The target is an ACT domain-containing protein from Fructilactobacillus sanfranciscensis.

Target sequence: MTIAKKYIVNKELLPTILPKVVKAYKLLDSGKAKSISNAAKQIGISRDVIYKYRGLISDYDDSELSKKVIFSVRINDQYGVMSKILTVISKNDASVITINMTLPIHKEAVINFTIDTHQLRESLHEMLDEINELPEIISVNLISAE

Starting binder sequence: MQRIKIRIVAYVDGEQVVDINLPILAPREDEDEVVEGYTSTFIDFLFDLIARRVPPGESADVEIVVEIEYLDDDGDVEKRRVYRVRRRIN

Structure prediction before any mutation:
């Protein structure tokens, strides 16, 4: 999918709320905030503002523009669990690039997801936790961020 | 047990954007049901994913290519199916 046209501007042209939103994203990406609620509280902005600008603004020189995350999900081999995992991914607006599943062995399979995190509604950790809470999930492991 | 390899690739305006690879194992009596379950689930997911990314007032031509290989005991392709699902998203 092609990202819409982007502009680079001096931050002095921006409403003051926007640099605060960028700080919230940095807290989430660095793990200094474990949730959007926590980041909102730390920065002093609403959750709604963080959601509103998701994927629309970032620092020009920010290494968080490293764009791909690989995580694995170990499951019991059931159709119903795949649909549930995909529903969570869709709800979080993760942009899926690849999905690679292993052949089931001993009724277990591993699914490796490569995603783009630019437009996540919640933090990566919150999405992974939501997946891990599904009853059919054995484990969720973050493999690589970049 | 039948070893089956499903590959699903999504193209938006001719550009490949998603590549999905699913090796599965199913009893021969259930293979069509299993394949249908996986393919329909992912096709629905892909159209939803892409629709969420099309900007308001724009459209996109989406093509999903599904390739299914049924393997014999030696790992050689016994049967192969390929089909395409096309939809314009507005």
């Amino acid at each position: 999918m092609t990202i819409a046209k982007k502009y680079i501007v001096n931050k002095e042209l921006l409403p003051t709320i926007l640099p605060k939103v960028v700080k919230a994203y940095k807290l989430l990406d660095s793990g200094k905030a474990k949730s959007i609620s926590n980041a909102a509280k730390q920065i002093g902005i609403s959750r709604d503002v963080i959601y509103k600008y998701r994927g629309l603004i970032s620092d020009y020189d920010d290494s968080e523009l490293s764009k791909k995350v690989i995580f694995s999900v170990r499951i019991n081999d059931q159709y119903g669990v795949m649909s549930k995992i995909l529903t969570v991914i869709s709800k979080n607006d993760a942009s899926v690039i690849t999905i690679n599943m292993t052949l089931p062995i001993h009724k277990e399979a591993v699914i490796n997801f490569t995603i783009d995190t630019h437009q996540l509604r919640e933090s990566l950790h919150e999405m992974l936790d939501e997946i891990n809470e599904l009853p059919e999930i054995i484990s969720v492991n973050l493999i690589s961020a970049e | 047990m039948q070893r089956i390899k499903i590959r699903i690739v999504a193209y938006v305006d001719g550009e490949q954007v998603v590549d999905i690879n699913l090796p599965i194992l199913a009893p021969r009596e259930d293979e069509d049901e299993v394949v249908e379950g996986y393919t329909s689930t992912f096709i629905d997911f892909l159209f939803d994913l892409i629709a969420r990314r099309v900007p308001p007032g724009e459209s996109a031509d989406v093509e999903i290519v599904v390739e299914i290989e049924y393997l014999d005991d030696d790992g050689d392709v016994e049967k192969r199916r390929v089909y395409r699902v096309r939809r314009r998203i507005n």

All structures and binding outcomes here are computational predictions, and none has been measured.

## Positions 34, 35 and 52

Is it beneficial, detrimental or neutral to mutate the binder's V to Y at position 34, V to E at position 35 and R to E at position 52? Strongly detrimental, the prediction says, with no reliable placement on the target.

Neither valine has a steady contact, but R52, in the same helix, hydrogen-bonds to target S90 and forms a salt bridge with target D93. Reversing its charge could repel D93, though three simultaneous mutations leave the cause uncertain.

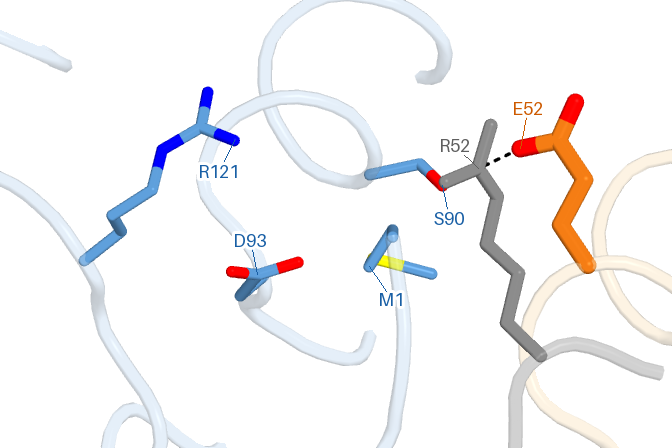
R to E at position 52 near target S90, D93 and R121, with the old side chain gray, the new one orange and target residues blue. Dashes in these pictures mark polar contacts in a single prediction; the text goes by what most predictions agree on, which may be fewer bonds.

## Positions 23 and 60

Consider P to L at position 23 with A to V at position 60: do they raise, lower or preserve binding? They raise predicted binding, and this mutant becomes the current lead.

Binder P23, in the second strand, rests against target M101, T102 and L103. Leucine keeps the L103 contact and adds a backbone hydrogen bond with M101. Proline lacks the amide hydrogen used in strand pairing, which may explain the gain. Position 60 makes no steady contact, but its contribution isn't separated out.

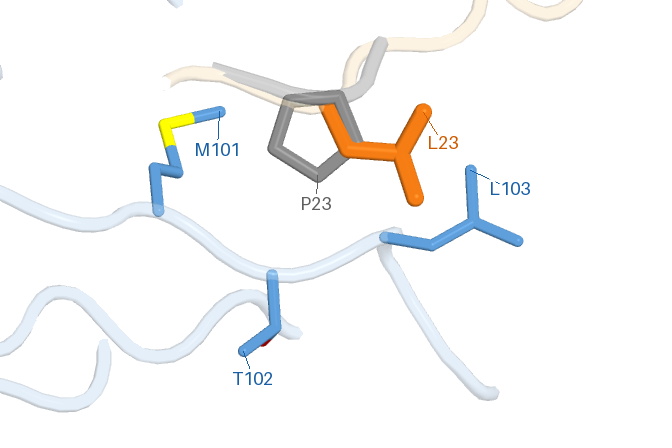
P to L at position 23, beside target M101, T102 and L103.

## Position 20

Does I to F at position 20 make a better or a worse binder? A much worse one, as modelled.

Binder I20 lies against target I99. Phenylalanine also reaches target V96 and T98, but binder D19 loses its backbone hydrogen bond with I99, and V18 loses touch with V96. The bulky ring probably pushes the paired strands apart.

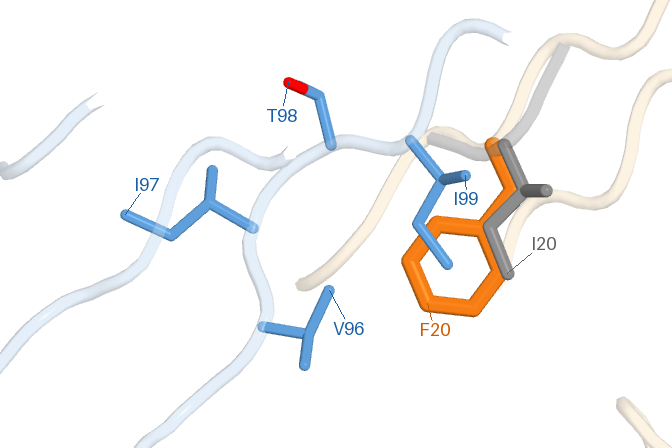
I to F at position 20, with target V96 through I99.

## Position 23

Does L to N at position 23 give better affinity than the current lead has? Yes, predicted affinity improves, and the mutation is carried forward.

Asparagine retains leucine's backbone pairing with target M101 and its contact with L103. It adds another hydrogen bond to the M101 backbone and touches target T102. A compact, polar side chain seems to suit this end of the strand.

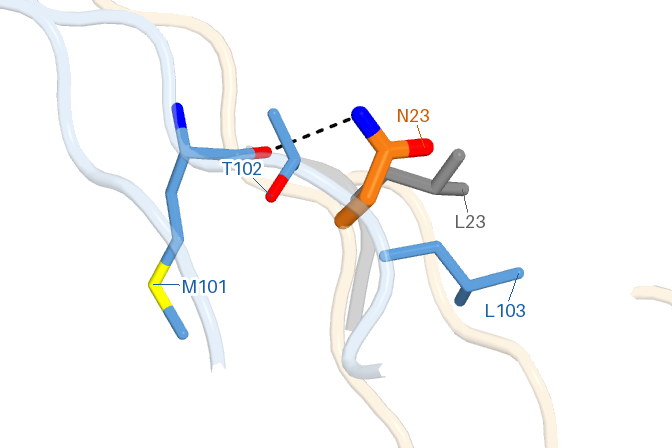
L to N at position 23, beside target M101, T102 and L103.

## Position 19

Would you call D to E at position 19 beneficial, detrimental or neutral? Neutral in the prediction, so the current lead stays.

Both residues pair with target I97 and I99 through the backbone, which a longer side chain need not disturb. Binder N21 recovers a hydrogen bond to target N100, lost in the mutant that introduced L23, without evident benefit.

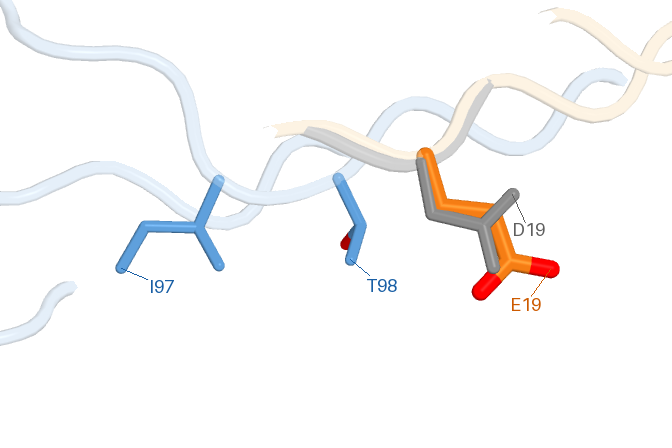
D to E at position 19, near target I97 and T98.

## Positions 3 and 19

Take R to P at position 3 with D to E at position 19: does binding rise, fall or hold? It is predicted to hold, and neither mutation is kept.

Binder R3, in the first strand, leans on target L103, whereas proline only grazes it. Position 19 stays paired, so the contact from position 3 looks dispensable.

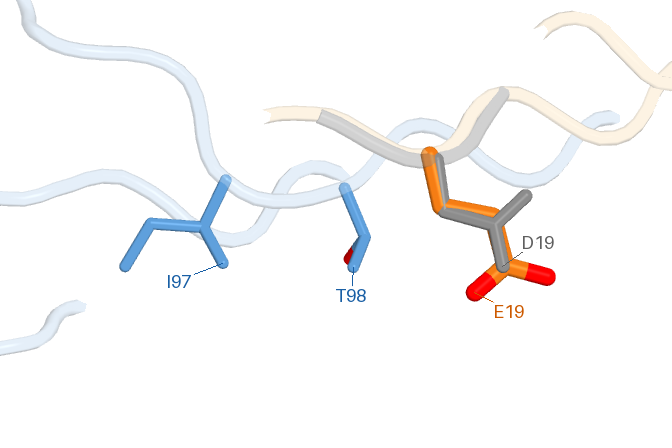
D to E at position 19, with target I97 and T98.

## Position 45

Is the binder better or worse with F to M at position 45? Far worse, by prediction.

From the binder's helix, F45 meets target L86, I89 and V96. Methionine reaches only L86, and nearby binder Y38 and T41 lose their contacts with target M82 and S83. A broad, rigid ring probably fills this hydrophobic patch in a way a slender, flexible chain cannot.

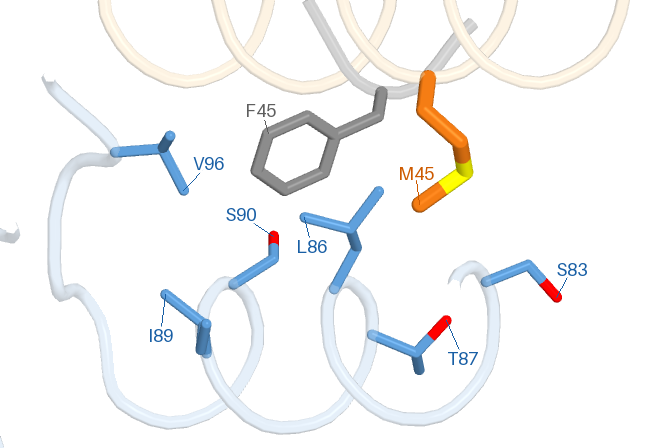
F to M at position 45, among target L86, I89, S90 and V96.

## Positions 45 and 52

Do F to M at position 45 and R to M at position 52 improve on the current lead's affinity? No, computed affinity is much poorer.

Binder M45 again reaches only target L86, while uncharged M52 gives up arginine's bonds to target S90 and D93. Since the mutation at 45 is very costly alone, we can't tell how much R52 matters.

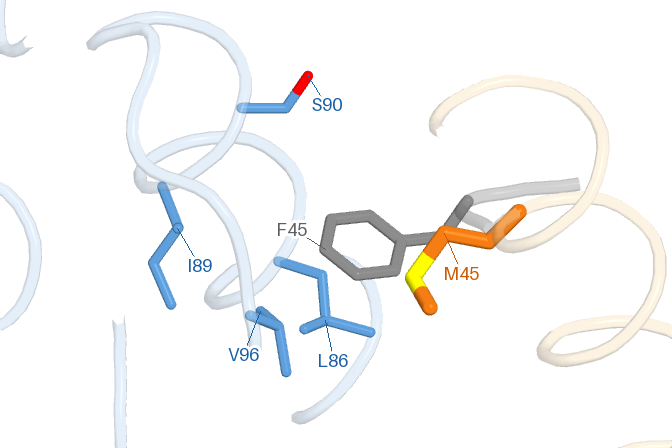
F to M at position 45, facing target L86, I89, S90 and V96.

## Positions 19, 32 and 84

Which word fits D to E at position 19, D to Y at position 32 and R to P at position 84: beneficial, detrimental or neutral? The predicted effect is neutral, and the current lead stands.

Binder positions 32, in the helix, and 84, in the fourth strand, have no lasting target contact before or after. Position 19 keeps its backbone pairing.

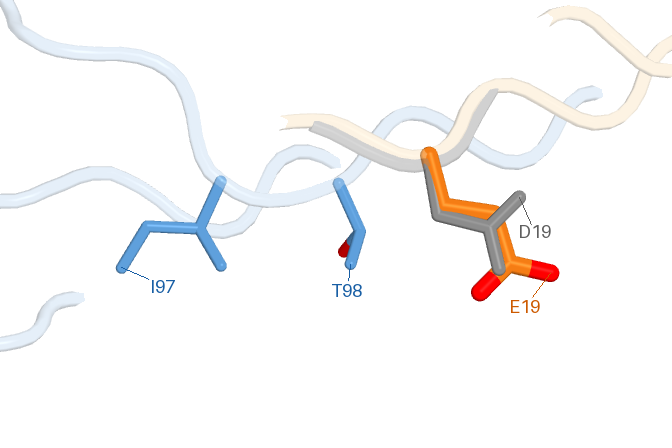
D to E at position 19, alongside target I97 and T98.

## Positions 3, 19 and 88

Consider R to P at position 3, D to E at position 19 and R to H at position 88: is binding raised, lowered or preserved? Modelled binding is preserved, and the current lead is unchanged.

Binder P3 now loses target L103 altogether, and L22 slips from target M101. Position 88 has no steady contact either way. The strand pairing survives, which seems to matter more.

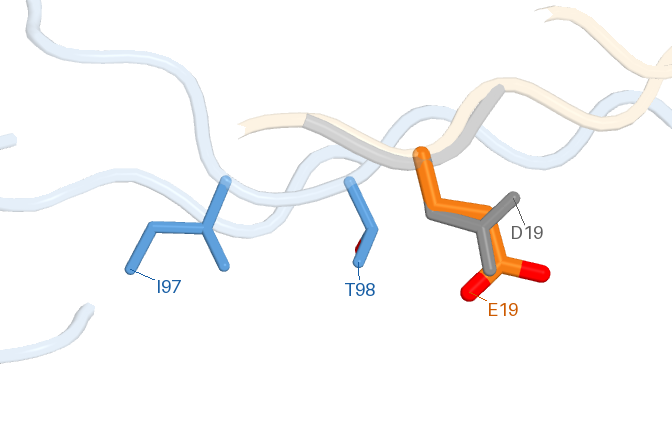
D to E at position 19 near target I97 and T98, with the old binder overlaid on the new pose.

## Positions 21 and 22

Do N to R at position 21 and L to K at position 22 yield a better or a worse binder? A far worse one is predicted, with no dependable bound arrangement.

In the current lead, binder N21 pairs with target I99 and M101, and L22 nestles against M101. A charged lysine may be unwelcome on that hydrophobic surface, but neither mutation is tested alone.

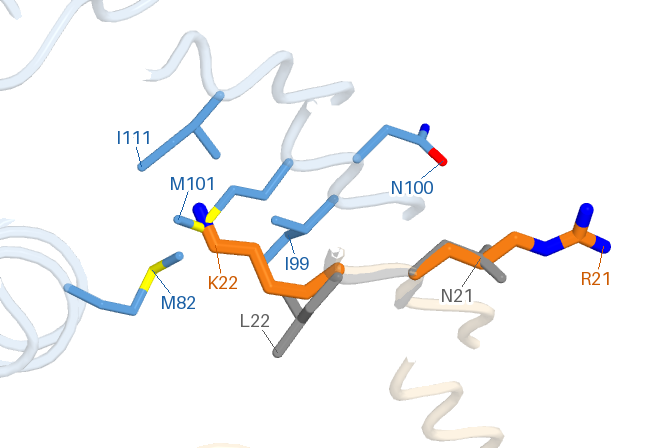
N to R at position 21 and L to K at position 22, overlaid on the earlier pose near target M82, I99, N100 and M101.

## Position 71

Does L to F at position 71 beat the current lead's affinity? No, expected affinity is about equal, so leucine stays.

This site in the binder's third strand doesn't engage the target with either residue, so the ring has little to offer.

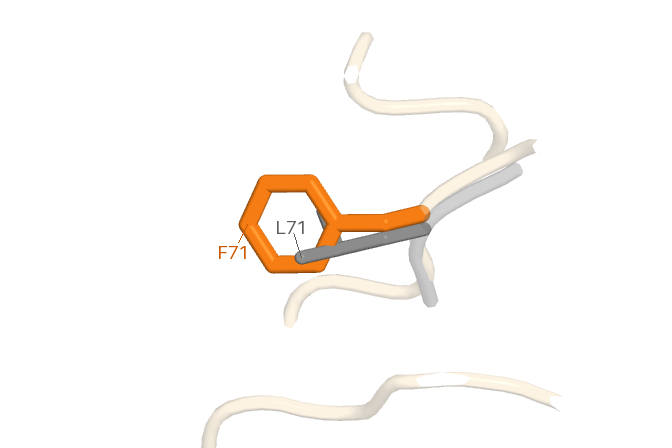
L to F at position 71, with no target residue close enough to draw.

## Position 76

Is D to N at position 76 beneficial, detrimental or neutral? It computes as neutral and isn't adopted.

The mutation removes a charge from a binder loop with no steady target contact. Binder L22 also loses touch with target M101, for no obvious reason.

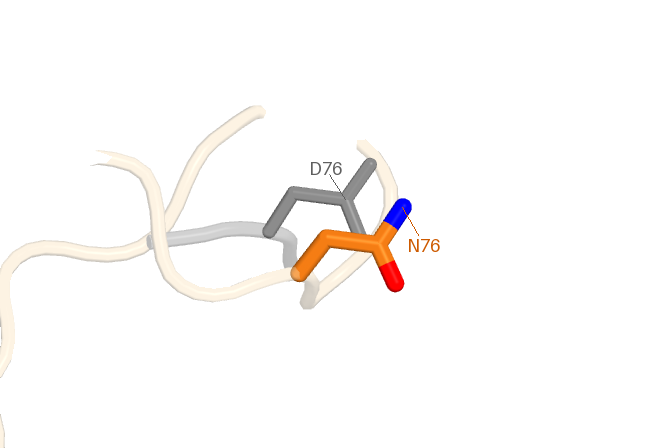
D to N at position 76, with no target residue near enough to show.

## Positions 20, 22 and 49

Take I to L at position 20, L to F at position 22 and L to V at position 49: does binding rise, fall or hold? Predicted binding falls sharply.

Binder L20 still meets target I99, and F22 adds target M82 to its M101 contact. In the helix, V49 loses leucine's light touch on target A94, S95 and V96. Binder V18, Y38 and T41 lose contacts too. The ring at 22 may crowd the helix away from M82, though any of the three mutations could contribute.

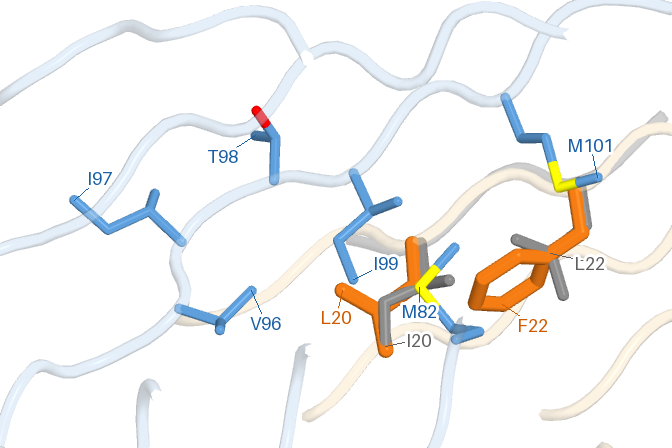
L to F at position 22 and I to L at position 20, near target M82, V96, I99 and M101.

## Position 23 again

Does N to D at position 23 leave us with a better or a worse binder? Neither; it is predicted to be comparable, and asparagine stays.

Aspartate keeps the pairing with target M101 and the contacts with T102 and L103, but lacks asparagine's extra hydrogen bond. That suggests size and polarity count for more here than that particular bond.

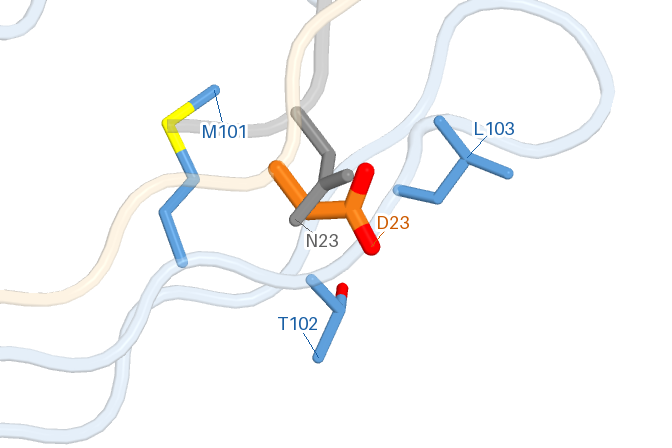
N to D at position 23, beside target M101, T102 and L103.

## Positions 3, 19 and 49

Do R to H at position 3, D to E at position 19 and L to M at position 49 give better affinity than the current lead has? Yes, modelled affinity is better, and all three carry forward.

Binder H3 retains the contact with target L103, and E19 stays paired. M49 settles against target S95 and V96, which leucine only brushes, and binder R53 gains a hydrogen bond to S95, although F45 loses target I89. With E19 neutral alone, methionine's longer reach is a plausible explanation, but it isn't isolated.

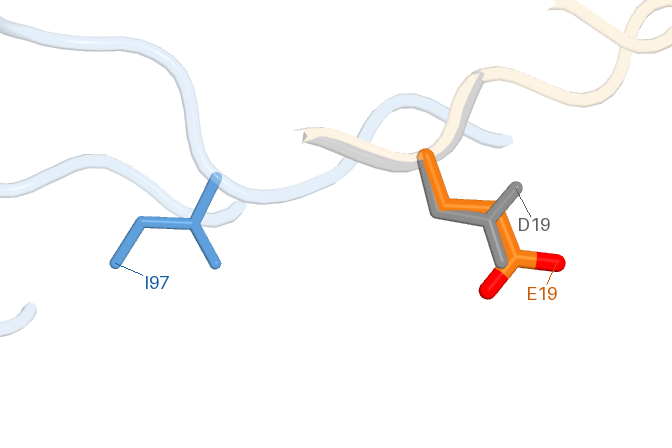
D to E at position 19 near target I97, with the old binder overlaid on the new pose.

## Positions 20, 38 and 45

Are I to Y at position 20, Y to M at position 38 and F to M at position 45 together beneficial, detrimental or neutral? Severely detrimental in the model.

Binder Y20 loses target I99, M38 trades target M82 for Y79 and M101, and M45 loses target V96. The binder shifts and its strand slips register, with N23 now pairing with I99 and L25 with M101. This fits the earlier trouble with a ring at 20 and methionine at 45.

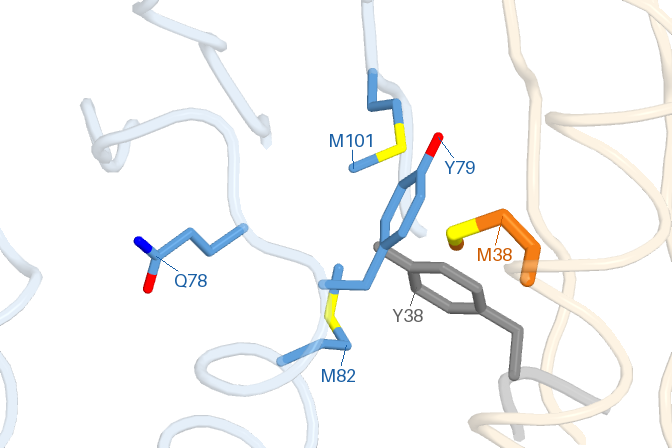
Y to M at position 38, among target Q78, Y79, M82 and M101.

## Position 21

Consider N to K at position 21: does it raise, lower or preserve binding? It preserves predicted binding, and the current lead remains.

Lysine drops the hydrogen bond to target N100 but keeps the backbone pairing with I99 and M101. A positive charge is tolerated here, hinting that position 22 was the problem in the earlier double mutant.

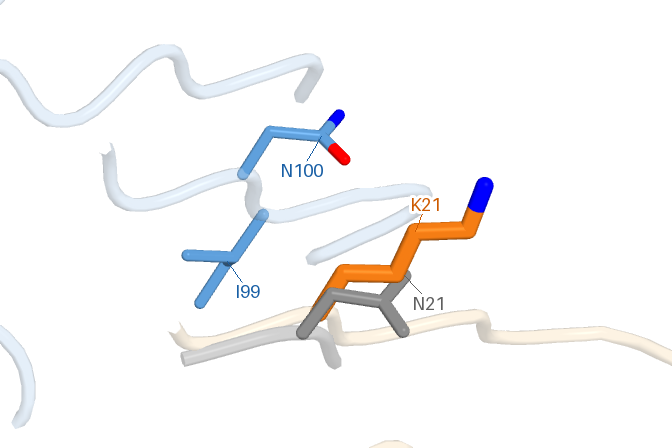
N to K at position 21, near target I99 and N100.

## What this target wants

The best design overall carries H3, E19, N23, M49 and V60. It is predicted to bind far better than the start, with a confidently modelled interface.

Final sequence: MQHIKIRIVAYVDGEQVVEINLNILAPREDEDEVVEGYTSTFIDFLFDMIARRVPPGESVDVEIVVEIEYLDDDGDVEKRRVYRVRRRIN

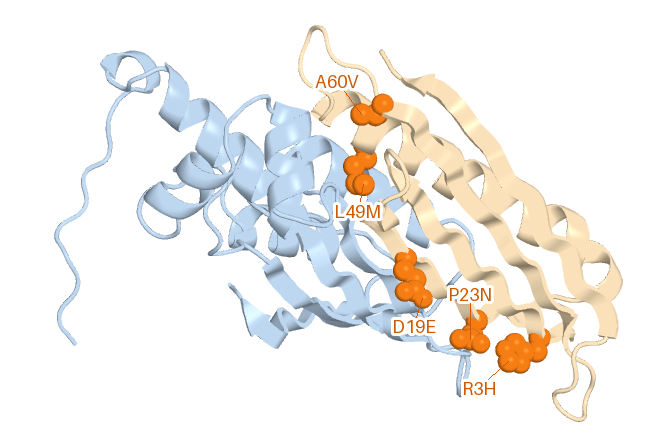
The final complex, with the target pale blue, the binder pale orange and side chains that differ from the start as orange spheres.

The predictions favor a binder strand whose backbone at positions 19, 21 and 23 pairs with target I97, I99 and M101. Position 19 accepts D or E, position 21 accepts N or K, and position 23 does best with a small polar residue. Between them, the favored designs keep aliphatic I20 and L22 against target I99 and M101.

In the binder's helix, the predictions favor aromatic F45 against target L86 and V96, and probably a long M49 against S95 and V96. Y38 and F42 cover target M82, and R52 pairs with target D93, though none of these three is tested alone.

Avoid a ring at binder position 20 and methionine at 45. Less certainly, avoid proline at 23, charge or extra bulk at 22, and an acidic residue at 52.